# Exploring a nanobody interface, mutant by mutant

Our target was an archaeal metal-dependent transcriptional regulator.

Target sequence: MTNPEKLHVEQKHKISTEMYLKIIFLLKEETGEDPKPVDVVKELGISKGSVSEMLKKLVDEGYIQYESYGKITLTDKGLEHAKNVVRKYLVIKHFLKDILKISPETVHDEACNLEHAFSDESIAKLNILLKLMEKGL

Starting nanobody, numbered sequentially along the chain: QVQLQESGGGLVQPGGSLRLSCAASGSDLIFVNRGWYRQAPGKQREPVAISKADGTTEYAEPVKGRFTISRDNAQNKVYLQMNSLKPEDTAVYYCWLRGIYLGRESWGQGTQVTVSS

Here is the predicted structure of the unmutated complex.
Amino acid sequence: MTNPEKLHVEQKHKISTEMYLKIIFLLKEETGEDPKPVDVVKELGISKGSVSEMLKKLVDEGYIQYESYGKITLTDKGLEHAKNVVRKYLVIKHFLKDILKISPETVHDEACNLEHAFSDESIAKLNILLKLMEKGL
Amino acid sequence: QVQLQESGGGLVQPGGSLRLSCAASGSDLIFVNRGWYRQAPGKQREPVAISKADGTTEYAEPVKGRFTISRDNAQNKVYLQMNSLKPEDTAVYYCWLRGIYLGRESWGQGTQVTVSS
């Protein structure tokens, strides 16, 4: 029997992993510079200690490299994972905004929450459905 | 820092066609909004066509049915096919890019499009 408390902790770690990798990727893409831990602290609004601890876990898990003077780089594994999270976000945002007509002030936050819940298969099928709906089906 | 370079502007007669191209350099820009704005003499810069990161497109009402935006992510380019051009389309056309997270904008230098007989 799976312990519900262990499932919750594992899901929380998955969500934290995806959130960190997404932020690191998007900061690099938009600024052109690898972010530092202080940039992650600022974006997530949590303690320096929590960020430092999570970054160590991400290094151990092979998602990032953490340089001696504080720059964070994504490994190939980390980059692929971050891109997948952003892709899920965009598919879900399109669905909420353009199909369900959810109000603009809610769409971003809801898509950010849902991006962690959808599997790759679910996103792929949702995207197919979205394309069919654009054709008027 | 993202750099944008437009090409394809020029002088064309009413009813003619032009295809604008915009190359982006500096980094791989996968999840960004891309598009075209224009500015006629004495007027404010206005959106013309936007290709959003989510795959949807938006057009200003005066250009719907005449202009088509497309993008080539492999070559990091965006295009604006302009058909059935009118004198009121005369403007400097600017390539535009905006990130989906920080909302940072990048602009090209602009290319002149003149529609005149």

Every structure and every change in binding came from computation, and none was measured.

## 1. D54F

We began in the binder's CDR2 loop with D54F. Asp54 lay against the target's His94, near the like charge of its Asp98. The mutation was predicted to make the nanobody bind worse, so the starting design remained our incumbent, the best so far. No reliable pose emerged, though this charged patch may prefer a polar partner.

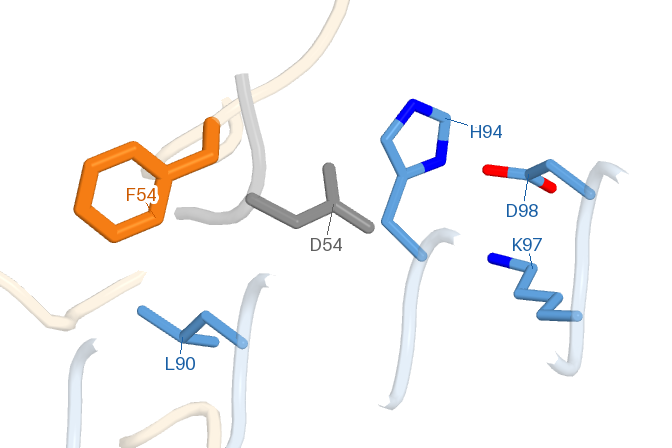
D54F beside target His94, Lys97 and Asp98, with the old side chain gray, the new one orange and target residues blue. Throughout, dashed lines are the polar contacts of just the one model drawn; a bond that most other predictions lack is treated as absent in the text.

## 2. F31H and R104Q

Next came F31H in CDR1 with R104Q in CDR3. Phe31 nestled among target Phe25, Lys83, Val86 and Leu90, its backbone hydrogen-bonded to Glu29, while Arg104 grazed target Glu30 and Thr31. Predicted binding strength was far lower than the incumbent's. The mutant could not be placed confidently. Polar histidine probably suited that greasy patch poorly, but the mutations were not separated.

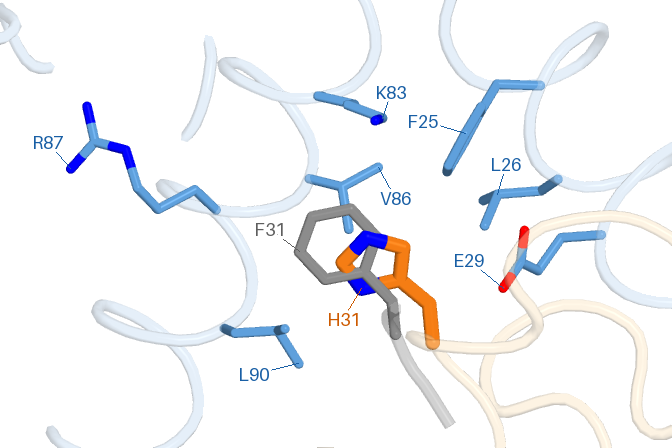
F31H among target Phe25, Lys83, Val86 and Leu90.

## 3. I30W and D54E

This mutant paired I30W in CDR1 with D54E. Ile30 touched target Lys83 and made a backbone hydrogen bond to Glu29; Asp54 sat by target His94 and Asp98. The pair yielded a binder expected to grip more firmly, and it became the incumbent.

Trp30 kept the same partners. Glu54, one carbon longer than aspartate, stayed near target Asp98 but also reached Leu90 and formed a salt bridge with Lys97. That reach plausibly helped, although neither mutation could be credited alone.

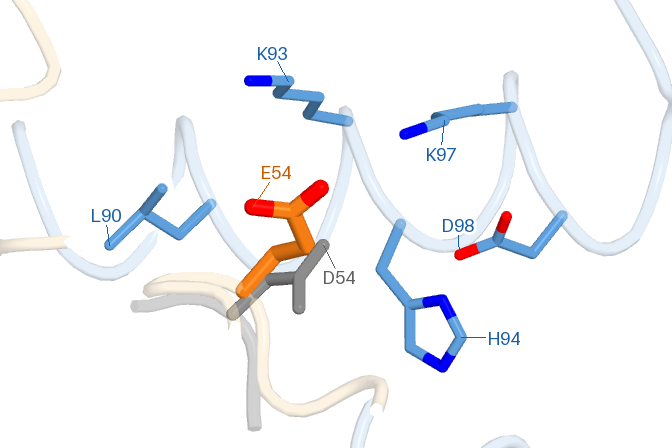
D54E with target Leu90, His94, Lys97 and Asp98.

## 4. Y101L

Y101L took us to CDR3, where Tyr101 contacted target Leu26, Leu27 and Glu43, hydrogen-bonding to Glu43 and, through its backbone, to Glu30. Modelled affinity rose, and we carried the mutation forward. Leu101 gave up Glu43, kept the backbone bond and settled against target Ile23, Leu26 and Leu27. Fitting this aliphatic cluster apparently mattered more than a hydrogen bond that water could also supply.

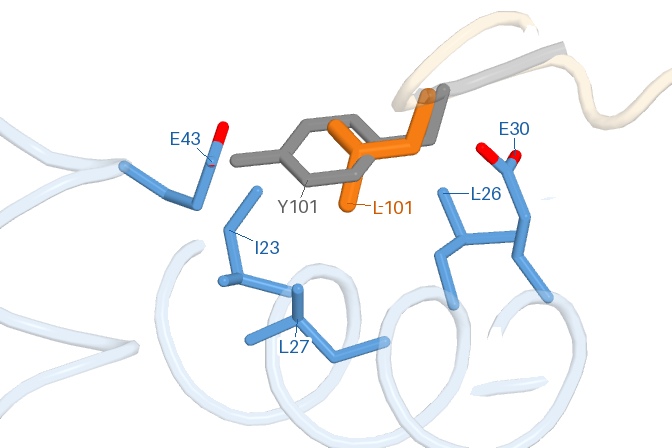
Y101L with target Ile23, Leu26, Leu27 and Glu43.

## 5. G99A and L101D

Within CDR3, G99A and L101D changed a glycine that brushed target Glu30 and the leucine in that cluster. Together they were predicted to make the nanobody bind far worse. There was no dependable pose to inspect. Burying a carboxylate among hydrophobic residues, near two target glutamates, was a likely cost, though alanine may have contributed.

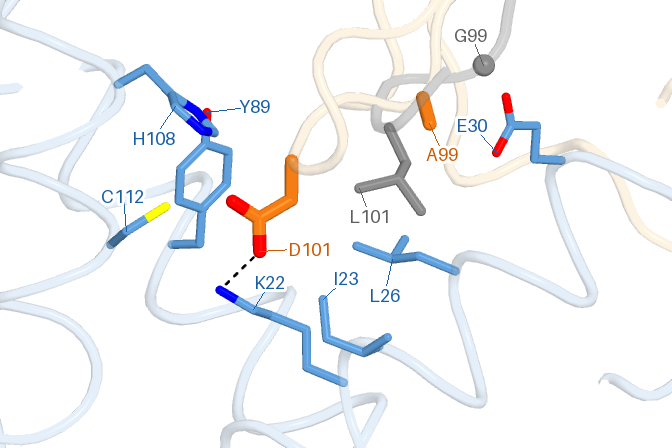
G99A and L101D near target Ile23, Leu26, Glu30 and Tyr89.

## 6. G99D

G99D changed only Gly99, with its light touch on target Glu30. Computed binding strength was lower than the incumbent's. The nanobody adopted a different pose, in which Asp99 found no consistent partner. Perhaps the original arrangement depended on glycine's small size or backbone freedom.

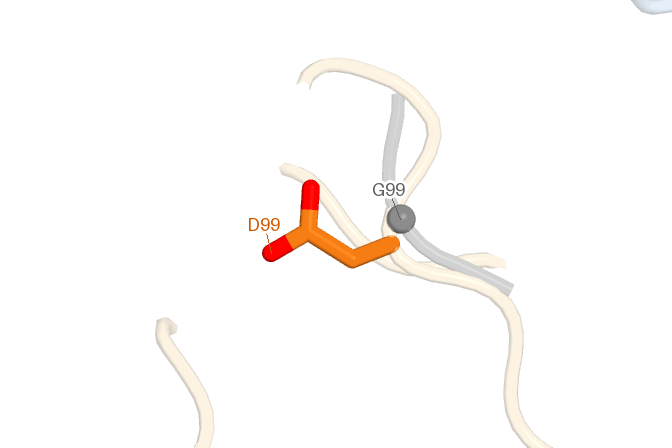
G99D, with the old binder laid onto the new pose and no target residue close enough to draw.

## 7. G103K

G103K replaced another CDR3 glycine, whose backbone hydrogen-bonded to target Glu30. It yielded a binder predicted to hold on more firmly, our new incumbent. Yet Lys103 only skimmed Glu30, and the binder's Leu102 stopped packing against that residue. The contacts did not explain the gain, although a positive charge might have complemented this acidic stretch.

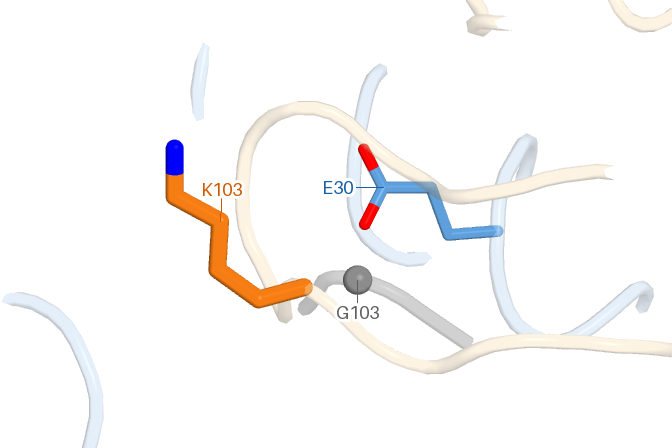
G103K beside target Glu30.

## 8. L102N

Next door, L102N altered a leucine that leaned on target Leu27 and bonded through its backbone to Glu30. Predicted affinity fell. Asn102 kept the bond but lost Leu27, and the pose shifted: binder Trp30 gained packing, while Gln1, Ser27 and Trp30 lost hydrogen bonds to the target. The leucine's nonpolar contact may have held the nanobody in register.

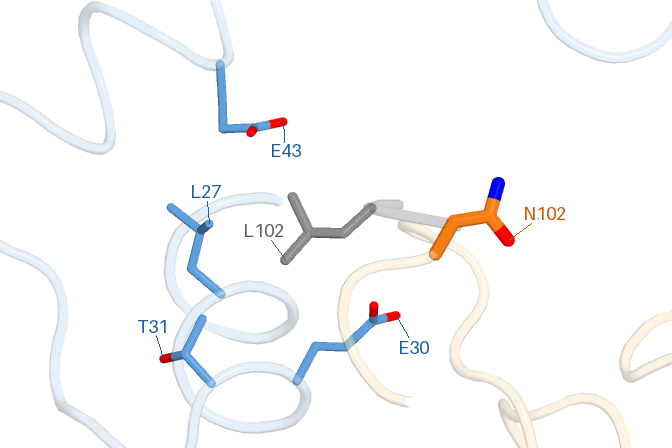
L102N with target Leu27, Glu30 and Thr31.

## 9. W30I and L101Y

W30I and L101Y restored two starting residues. Trp30 had been touching target Phe25 and Lys83, and Leu101 target Ile23, Leu26 and Leu27. In the prediction, the pair made the nanobody bind worse than the incumbent. Ile30 lacked the Phe25 contact, and Tyr101 traded Ile23 for Glu43. Either loss of hydrophobic packing could have mattered.

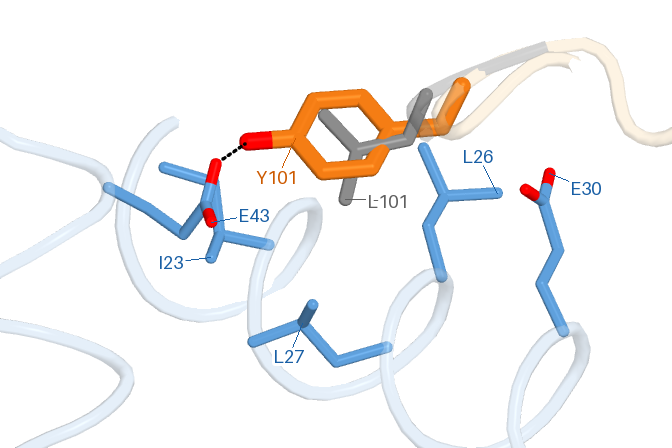
L101Y in the double mutant, with target Ile23, Leu26, Leu27 and Glu43.

## 10. L101Y

What about L101Y alone, replacing the leucine on those same three target residues? Modelled binding strength was lower than the incumbent's. Tyr101 hydrogen-bonded to target Glu43 but this time lost Leu27, and binder Gln1 and Val32 also lost contacts. Branched leucine seemed to fit the cluster better than a flat ring.

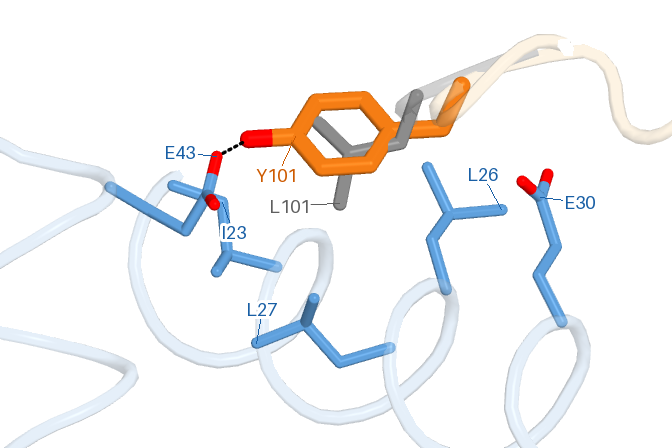
L101Y alone, with target Ile23, Leu26, Leu27 and Glu43.

## 11. L101F and L102S

L101F and L102S changed neighboring leucines, both of which touched target Leu27 and made backbone bonds to Glu30. The resulting binder was expected to grip far less firmly. Phe101 retained the whole aliphatic cluster and added target Glu43, while Ser102 swapped Leu27 for another hydrogen bond to Glu30. That loss echoed L102N, but the ring's bulk could have shared the blame.

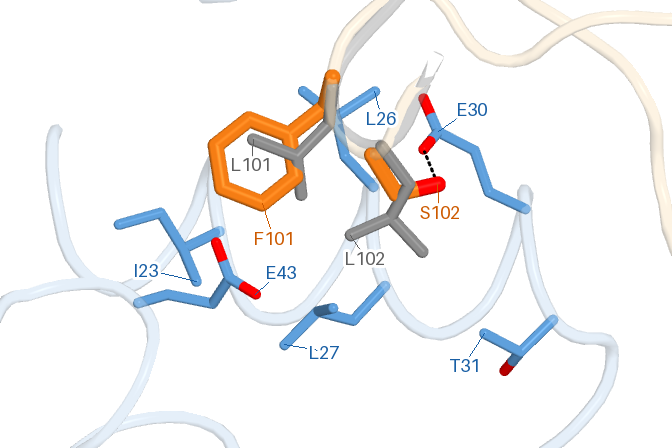
L101F and L102S with target Ile23, Leu27, Glu30 and Glu43.

## 12. G99L

G99L put a hydrophobic side chain where Gly99 had grazed target Glu30. Computed affinity fell sharply. Leu99 did rest against Glu30, but the pose moved. The salt bridge from binder Glu54 to target Lys97 disappeared, although one formed from binder Lys52 to target Asp98. As with aspartate, the loop seemed unable to take a side chain here without displacing the binder.

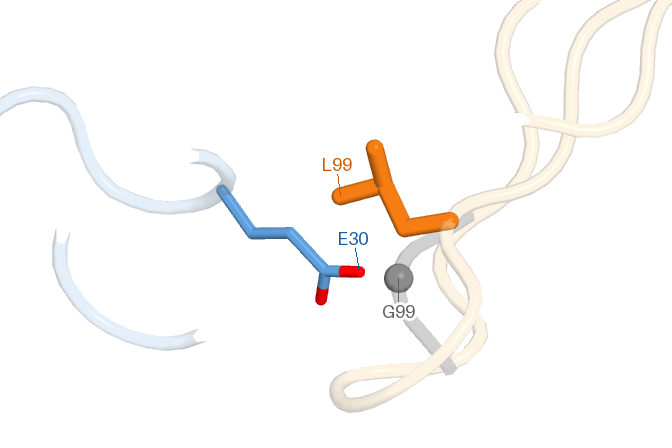
G99L beside target Glu30.

## 13. L29F and A53F

L29F and A53F introduced two aromatic rings. The binder's Leu29, in CDR1, scarcely met target Glu29, and its Ala53, in CDR2, sat against target Leu90. The pair was predicted to make binding far worse. No trustworthy pose resulted, so crowding at position 53 remained a guess, and L29F could not be ruled out.

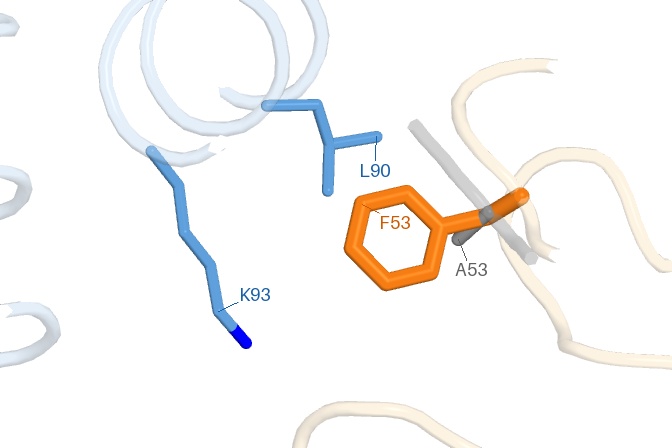
A53F near target Leu90 and Lys93.

## 14. I100N

Back in CDR3, I100N replaced an isoleucine lying against target Leu26 and Tyr89, its backbone bonded to Glu30. Predicted binding strength was far below the incumbent's. Asn100 kept only the backbone bond, and binder Trp30 and Phe31 lost theirs to target Glu29. Isoleucine probably served as a hydrophobic anchor that also helped seat CDR1.

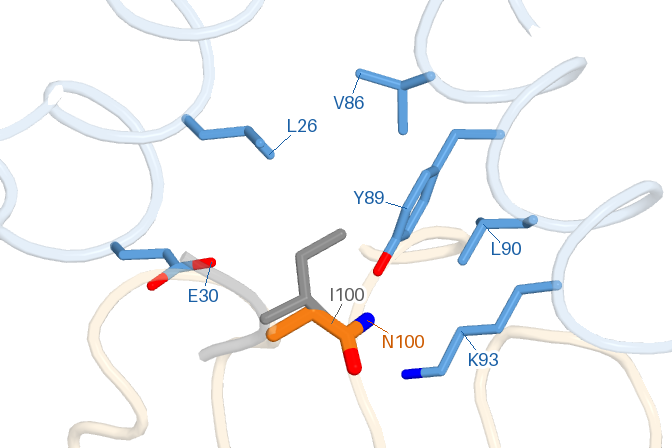
I100N with target Leu26, Glu30 and Tyr89.

## 15. F31M

F31M exchanged a ring for a flexible nonpolar chain. Phe31 touched target Phe25, Lys83, Val86, Arg87 and Leu90, with a backbone bond to Glu29. The mutation yielded a binder modelled to grip far less firmly. Met31 lost Lys83, Arg87 and that bond, suggesting that the site needed the ring's breadth as well as its hydrophobicity.

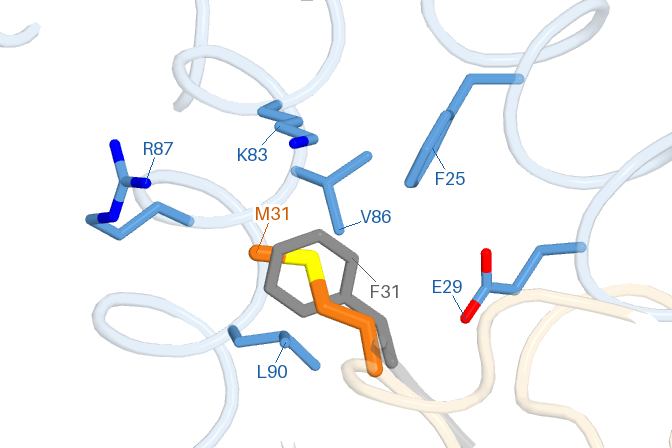
F31M among target Phe25, Lys83, Val86, Arg87 and Leu90.

## What the target wanted

The best design was mutant 7, carrying I30W, D54E, Y101L and G103K. It was predicted to bind far better than the start, with a confidently modelled interface.

Final sequence: QVQLQESGGGLVQPGGSLRLSCAASGSDLWFVNRGWYRQAPGKQREPVAISKAEGTTEYAEPVKGRFTISRDNAQNKVYLQMNSLKPEDTAVYYCWLRGILLKRESWGQGTQVTVSS

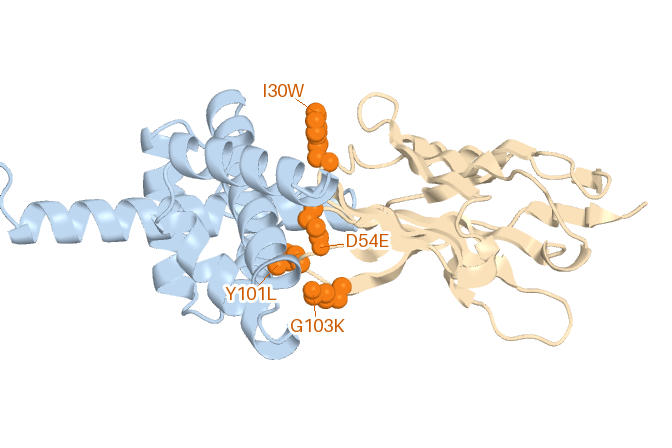
The final complex, with the target pale blue, the binder pale orange and side chains that differ from the start as orange spheres.

The predictions favored hydrophobic anchors of the right shape: the binder's aromatic Phe31 against the target helices bearing Phe25 and Leu90, and aliphatic Ile100, Leu101 and Leu102 across target Ile23, Leu26, Leu27 and Tyr89. These anchors also offered backbone hydrogen bonds to target Glu29 and Glu30. Around them, the predictions favored lysine at binder position 103 and, as a pair, tryptophan at 30 with glutamate at 54, within reach of target Lys97.

They argued against polar replacements for the anchors, methionine at 31, tyrosine at 101, phenylalanine at 54 and replacing Gly99, and against adding rings at 29 and 53 together. Where a mutant traded hydrophobic fit for a side-chain hydrogen bond, predicted binding suffered.